Side-chain swaps in a minibinder against an AAA ATPase-like protein

The starting design was a helical minibinder of 78 residues with no reliably predicted placement on its target, an AAA ATPase-like protein from Lentzea atacamensis (the sequence may represent a single domain).

Target: MAAKPGLVGRDRETTQLAGALTAAAGGDGHLVVATGGTGGRQTALLTTARELAAQRGFAVLAARGSCLGRELPFGLVSRLFVCVRPGGEVQHLPRIAAALGQSDTLAEPGPVTLPELHVLHRALARMAAERPVAIVVDDAQWADQPSLQWLSTLPHRIEHLPVFALGGSVRARGAR

Starting design: GIEELYKKFVDKDGNIDYKGLVNYIKDKEERIKIARKLIYIDLYRFAKNMPGITQEDIDLLAEHRLKRVVERFDKLDQ

All structures and binding effects described here were computed, and none was measured. Each trial altered the baseline, meaning the best design up to that point, and was compared with it. Swaps always refer to binder residues.

Trial 1 introduced H64I/R65L, replacing two polar residues of helix 4, neither of which had assignable contacts, with hydrophobic ones. Compared with the baseline, the pair produced looser predicted binding and was dropped. The variant also lacked a dependable pose, so no contact could account for the decline.

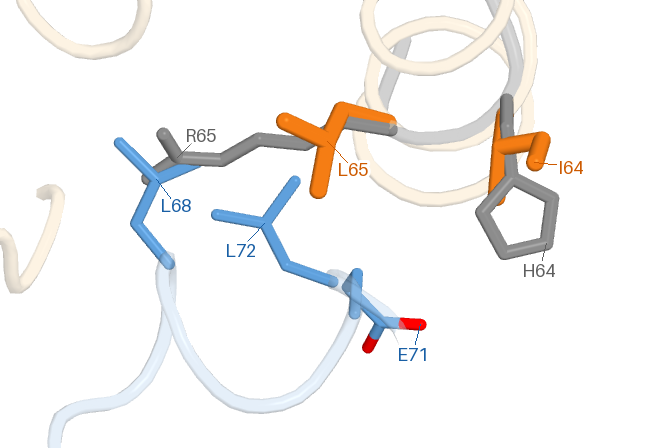
H64I/R65L with target L68, E71 and L72, the old binder overlaid on the new pose; in all close-ups old side chains are gray, new ones orange and target residues blue. Dashes in these pictures mark polar contacts in a single prediction; a bond that most other predictions lack is treated as absent in the text.

Trial 2, L61N, put a polar amide in place of a helix 4 leucine with no defined partners. The computed verdict on binding was unfavorable, and the leucine stayed. The placement remained uncertain, leaving the cause unresolved.

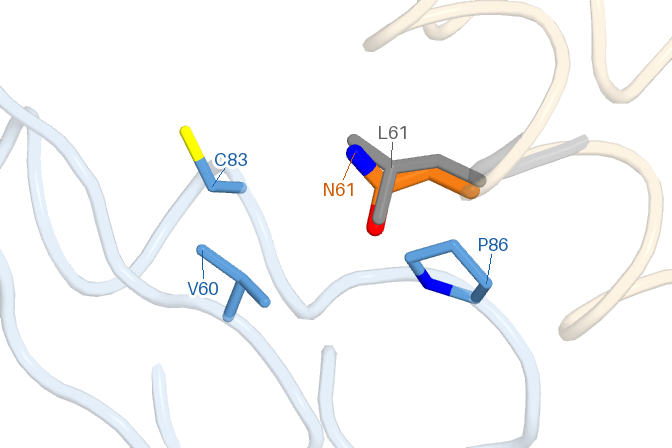
L61N with target V60, C83 and P86, the old binder overlaid on the new pose.

Trial 3, T54A, shortened a threonine in the loop before helix 4, again without known contacts. Engineered into the baseline, the swap greatly tightened predicted binding and was carried forward. The binder now adopted a credible pose, although A54 itself only grazed target R126. So marginal a contact hardly explained the gain; removing the branched, hydroxyl-bearing side chain may have let the loop settle against the target.

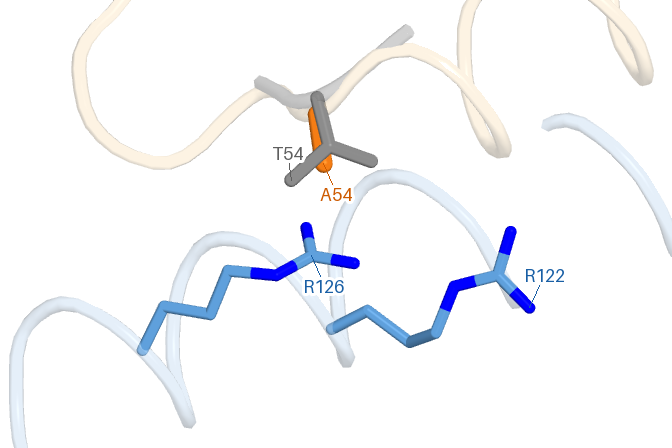
T54A with target R122 and R126.

Trial 4, E56M, replaced a helix 4 glutamate that formed salt bridges with target R122 and R126. Incorporating it reduced predicted affinity, and it was discarded. M56 lay against R122 but could not pair with its charge. Binder R65 and R68 gained contacts around target G101 and D104, while binder F46, N49 and P51 lost their packing on target L100, I96 and F81, respectively. Losing the acidic anchor probably allowed the binder to shift.

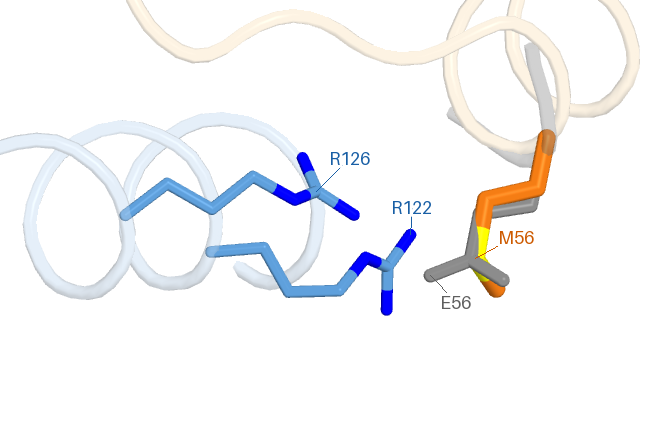
E56M with target R122 and R126.

Trial 5, L61I, altered the helix 4 leucine that now rested on target E116 and V119. The model estimated that binding was greatly diminished, so L61 was retained. The variant had no reliable pose. Isoleucine matches leucine in size but branches closer to the backbone, suggesting that shape mattered here as well as hydrophobicity.

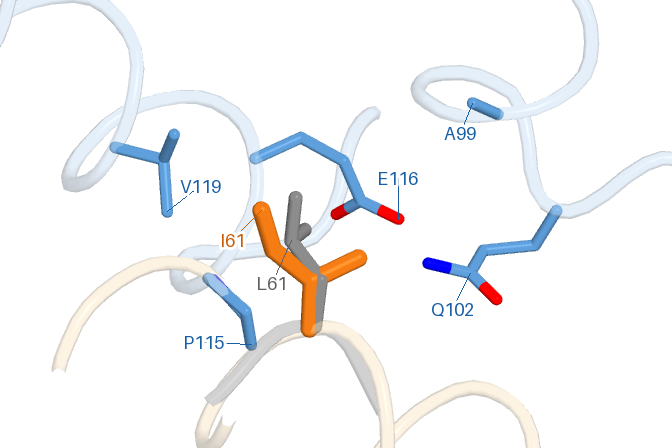
L61I overlaid on the earlier pose, with target A99, P115, E116 and V119.

Trial 6 combined N49L/R68L. N49, in helix 3, had leaned on target I96, and R68, in helix 4, on target D104. The pair gave tighter predicted binding and became the new baseline. Binder L49 packed against target H92, R95 and I96, and binder L68 against target S103 and L106. Binder N15 and R65 gained hydrogen bonds to target Q102 and the A99 backbone, respectively, whereas the binder's K12 backbone bond to target R95 and M50 packing on target I96 disappeared. Broader nonpolar packing plausibly helped, but neither swap could be credited alone.

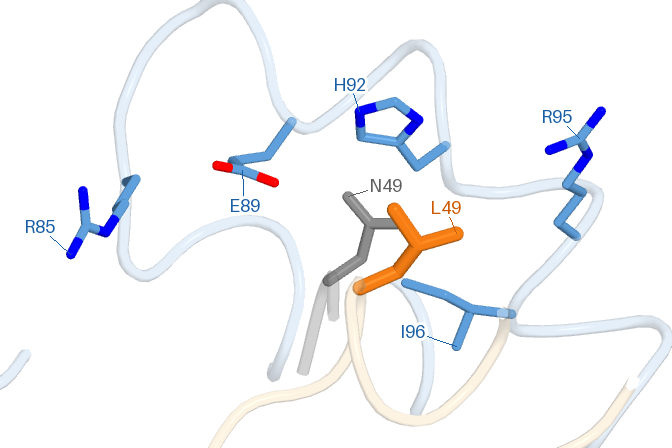
N49L with target R85, E89, H92, R95 and I96.

Trial 7, D77E, lengthened an acidic residue at the end of helix 4 that had no persistent target contact. The predicted effect on binding was neutral, and the baseline was kept. E77 likewise found no lasting partner. Elsewhere, the K12 and M50 contacts returned, binder D13 met target P94, and R65 let go of target A99 and Q102. Some contacts could evidently come and go with little net effect.

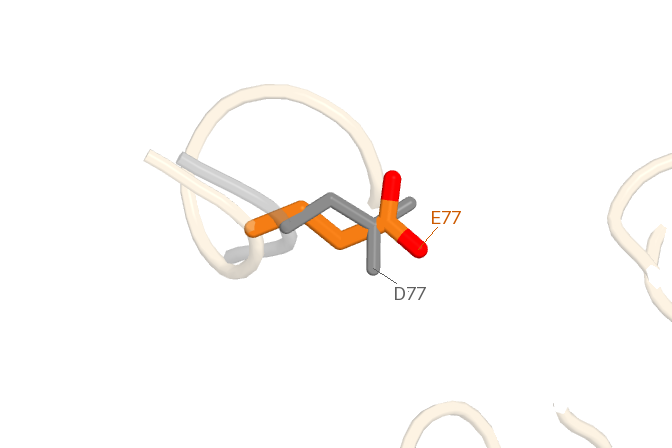
D77E, the old binder overlaid on the new pose, with no target residue near enough to draw.

Trial 8, R65F, replaced the helix 4 arginine that hydrogen-bonded to the backbone of target A99 and packed against Q102. Built into the baseline, it greatly loosened modelled binding and was rejected. No dependable pose remained. A rigid phenyl ring cannot donate that hydrogen bond and may have fitted poorly where a flexible, charged chain had lain.

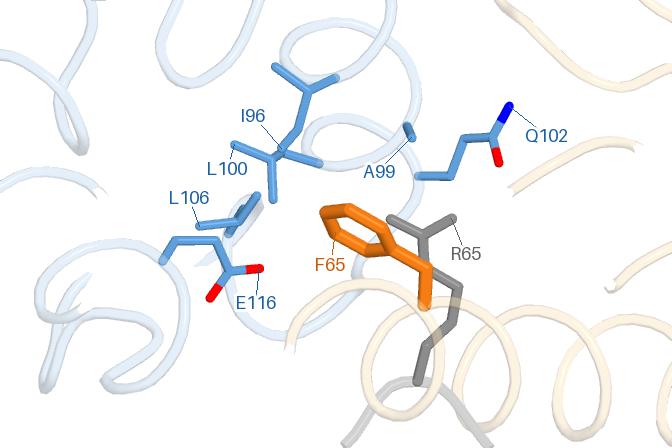
R65F with target A99, L100, Q102 and E116.

Trial 9, R65M/K75Y, changed the same arginine, with its A99 and Q102 contacts, together with a helix 4 lysine that formed a salt bridge to target E108. Incorporating both sharply reduced expected affinity, and neither was kept. The binder again lost its defined placement. Two positive charges and their polar contacts had been removed at once, so the damage could not be apportioned.

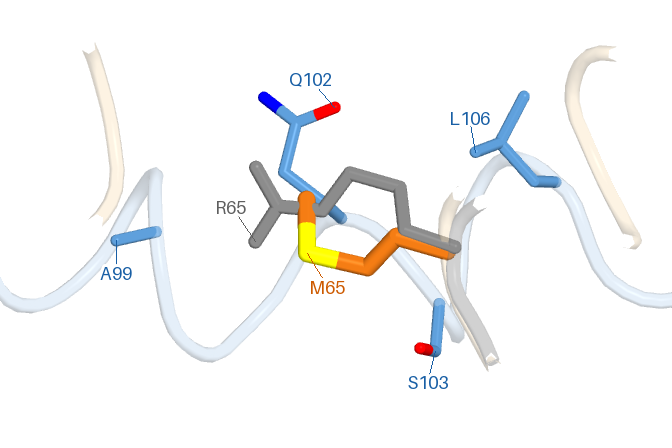
R65M overlaid on the earlier pose, with target A99, Q102, S103 and L106.

Trial 10 paired I53M/L68R. The loop residue I53 had only brushed target V119, A123 and R126, while binder L68 in helix 4 packed on target S103 and L106. The model estimated diminished binding, and the baseline stood. M53 packed on V119, the restored R68 lay against target T105 instead, and binder L49 lost contact with target R95. This was consistent with a preference for leucine at position 68, although I53M could also have been responsible.

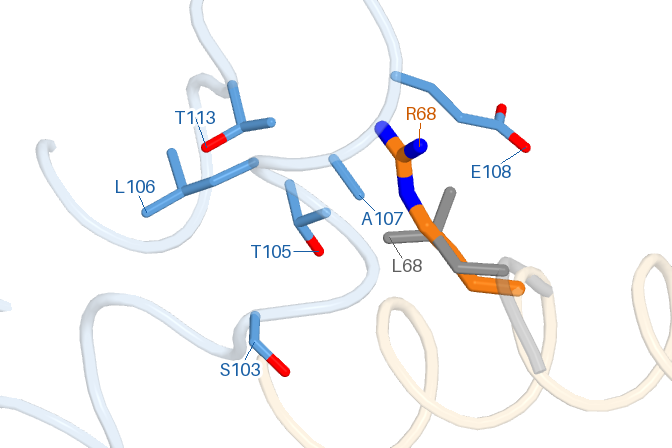
L68R with target S103, T105, L106 and E108.

Trial 11, E56L, removed the helix 4 glutamate that in this baseline paired with target R126. The variant showed far looser predicted binding and was set aside. It could not be placed with confidence. As with methionine, a nonpolar side chain offered the arginine no countercharge, the likely reason that both fared poorly.

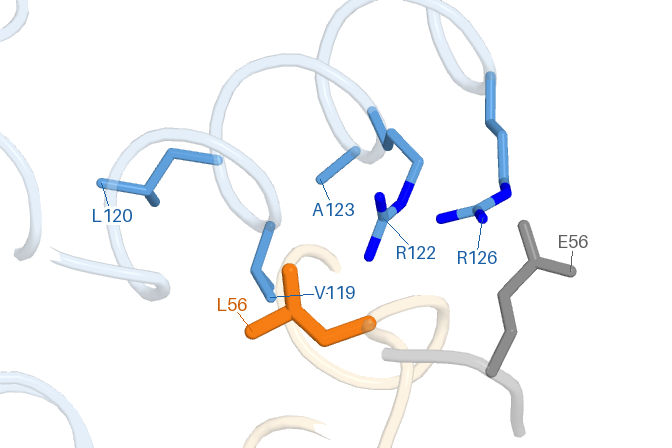
E56L overlaid on the earlier pose, with target V119, R122 and R126.

Trial 12, D57E, extended a helix 4 aspartate that packed on target V119 and formed salt bridges with R122 and R126. The computed verdict was strongly unfavorable, and D57 stayed. The pose became uncertain even though the charge was conserved. The extra methylene probably carried the carboxylate out of register with the two arginines or crowded V119.

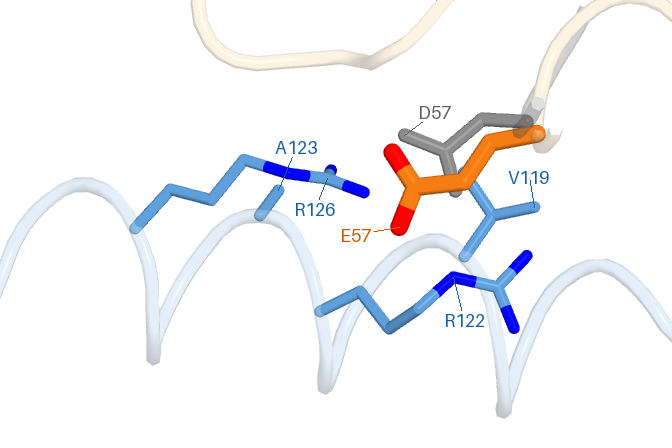
D57E overlaid on the earlier pose, with target V119, R122, A123 and R126.

Trial 13, L49F, enlarged the helix 3 leucine lying against target H92, R95 and I96. Engineered into the baseline, it loosened predicted binding and was not adopted. F49 kept H92 and I96 and reached target E89, but no longer packed on R95, which instead hydrogen-bonded to the binder's K12 backbone. The flat ring apparently suited this patch less well than the compact leucine.

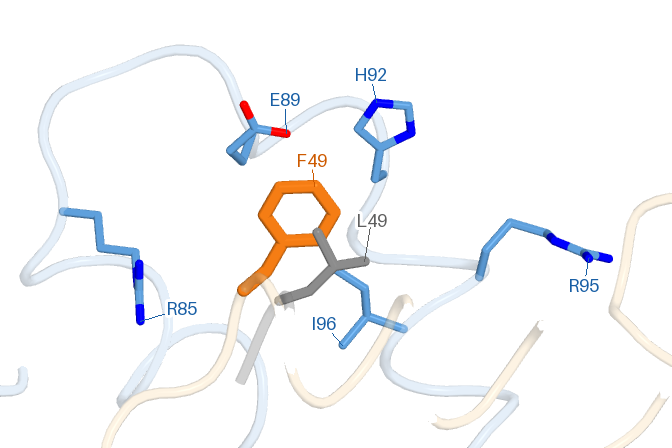
L49F with target E89, H92, R95 and I96.

Trial 14, E56K, reversed the charge of the helix 4 glutamate paired with target R126. Incorporating it greatly reduced predicted affinity, so the glutamate remained. No reliable pose was found. Lysine would both forfeit the salt bridge and face repulsion from target R122 and R126, in keeping with the loss seen whenever this acid was replaced.

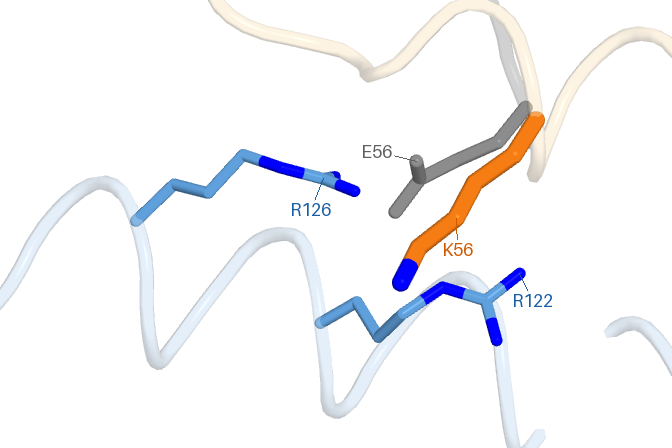
E56K overlaid on the earlier pose, with target R122 and R126.

Trial 15, D42N, neutralized a helix 3 aspartate that had no steady partner on the target. The model estimated that it boosted binding, and it was carried forward. N42 made no stable target contact either, but binder R65 gained a salt bridge with target E116, and the K12 backbone bonded to target R95. The latter bond had also appeared in weaker variants and was unlikely to explain the gain alone. The effect seemed indirect; removing a nearby negative charge may have freed R65 to pair with E116.

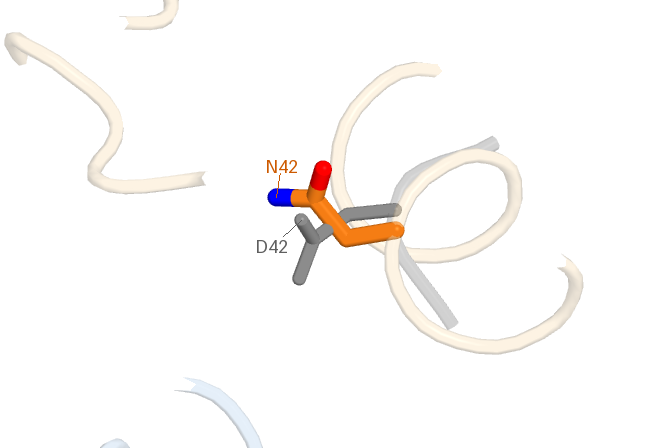
D42N, with no target residue near enough to draw.

Trial 16, L61V, shortened the helix 4 leucine packed against target P115, E116 and V119. Relative to the baseline, it produced much looser predicted binding and was discarded. V61 reached only V119. Binder R65 gained a hydrogen bond to the target A98 backbone but lost Q102, while binder L49 and L68 lost target R95 and S103, respectively. Together with L61I, this suggested that the site called for leucine's reach and disfavored branching next to the backbone.

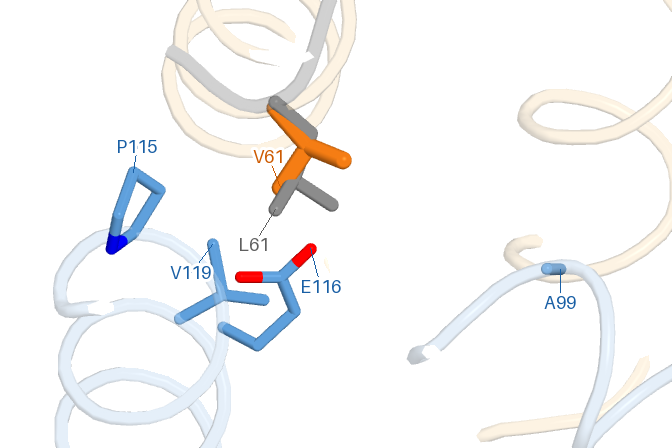
L61V with target A99, P115, E116 and V119.

The best design overall was that of trial 15, carrying D42N/N49L/T54A/R68L. It had a confidently modelled interface and was predicted to bind far better than the starting design.

Final design: GIEELYKKFVDKDGNIDYKGLVNYIKDKEERIKIARKLIYINLYRFAKLMPGIAQEDIDLLAEHRLKLVVERFDKLDQ

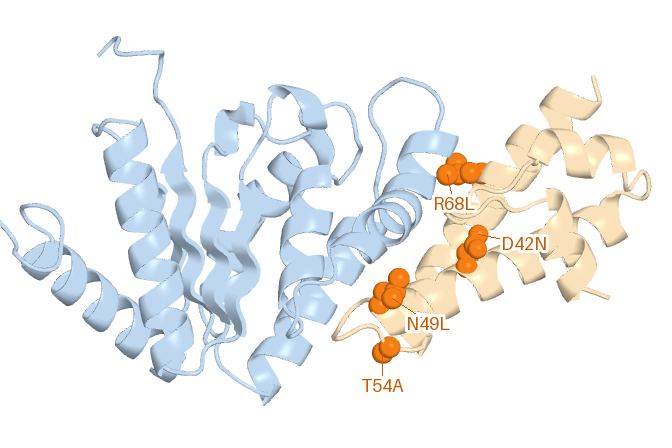
The whole final complex, with the target pale blue, the binder pale orange and side chains that differ from the start as orange spheres.

The predictions favored an interface built on helix 3, helix 4 and the loop between them, with charge pairing beside closely fitted nonpolar packing. Target R122 and R126 called for acids on the binder, glutamate at 56 and specifically the shorter aspartate at 57. The target surface at P115, E116 and V119 favored leucine at 61, and arginine at 65 served the neighboring A99 backbone, Q102 and E116. Leucine suited position 49, against target H92, R95 and I96, and probably position 68, against S103 and L106, although the latter was never changed alone. Alanine at 54 and asparagine at 42 were preferred to the original residues despite little or no direct contact.

Further support came from binder F46, M50 and P51, which together covered target F81, V84, I96, A99, L100 and M127 but were never varied, and from the K75 salt bridge to target E108, never tested separately. The predictions argued against nonpolar or basic residues at 56, a longer acid at 57, isoleucine or valine at 61, and phenylalanine at 49 or 65. At these contact positions, even chemically conservative swaps could carry a large predicted cost.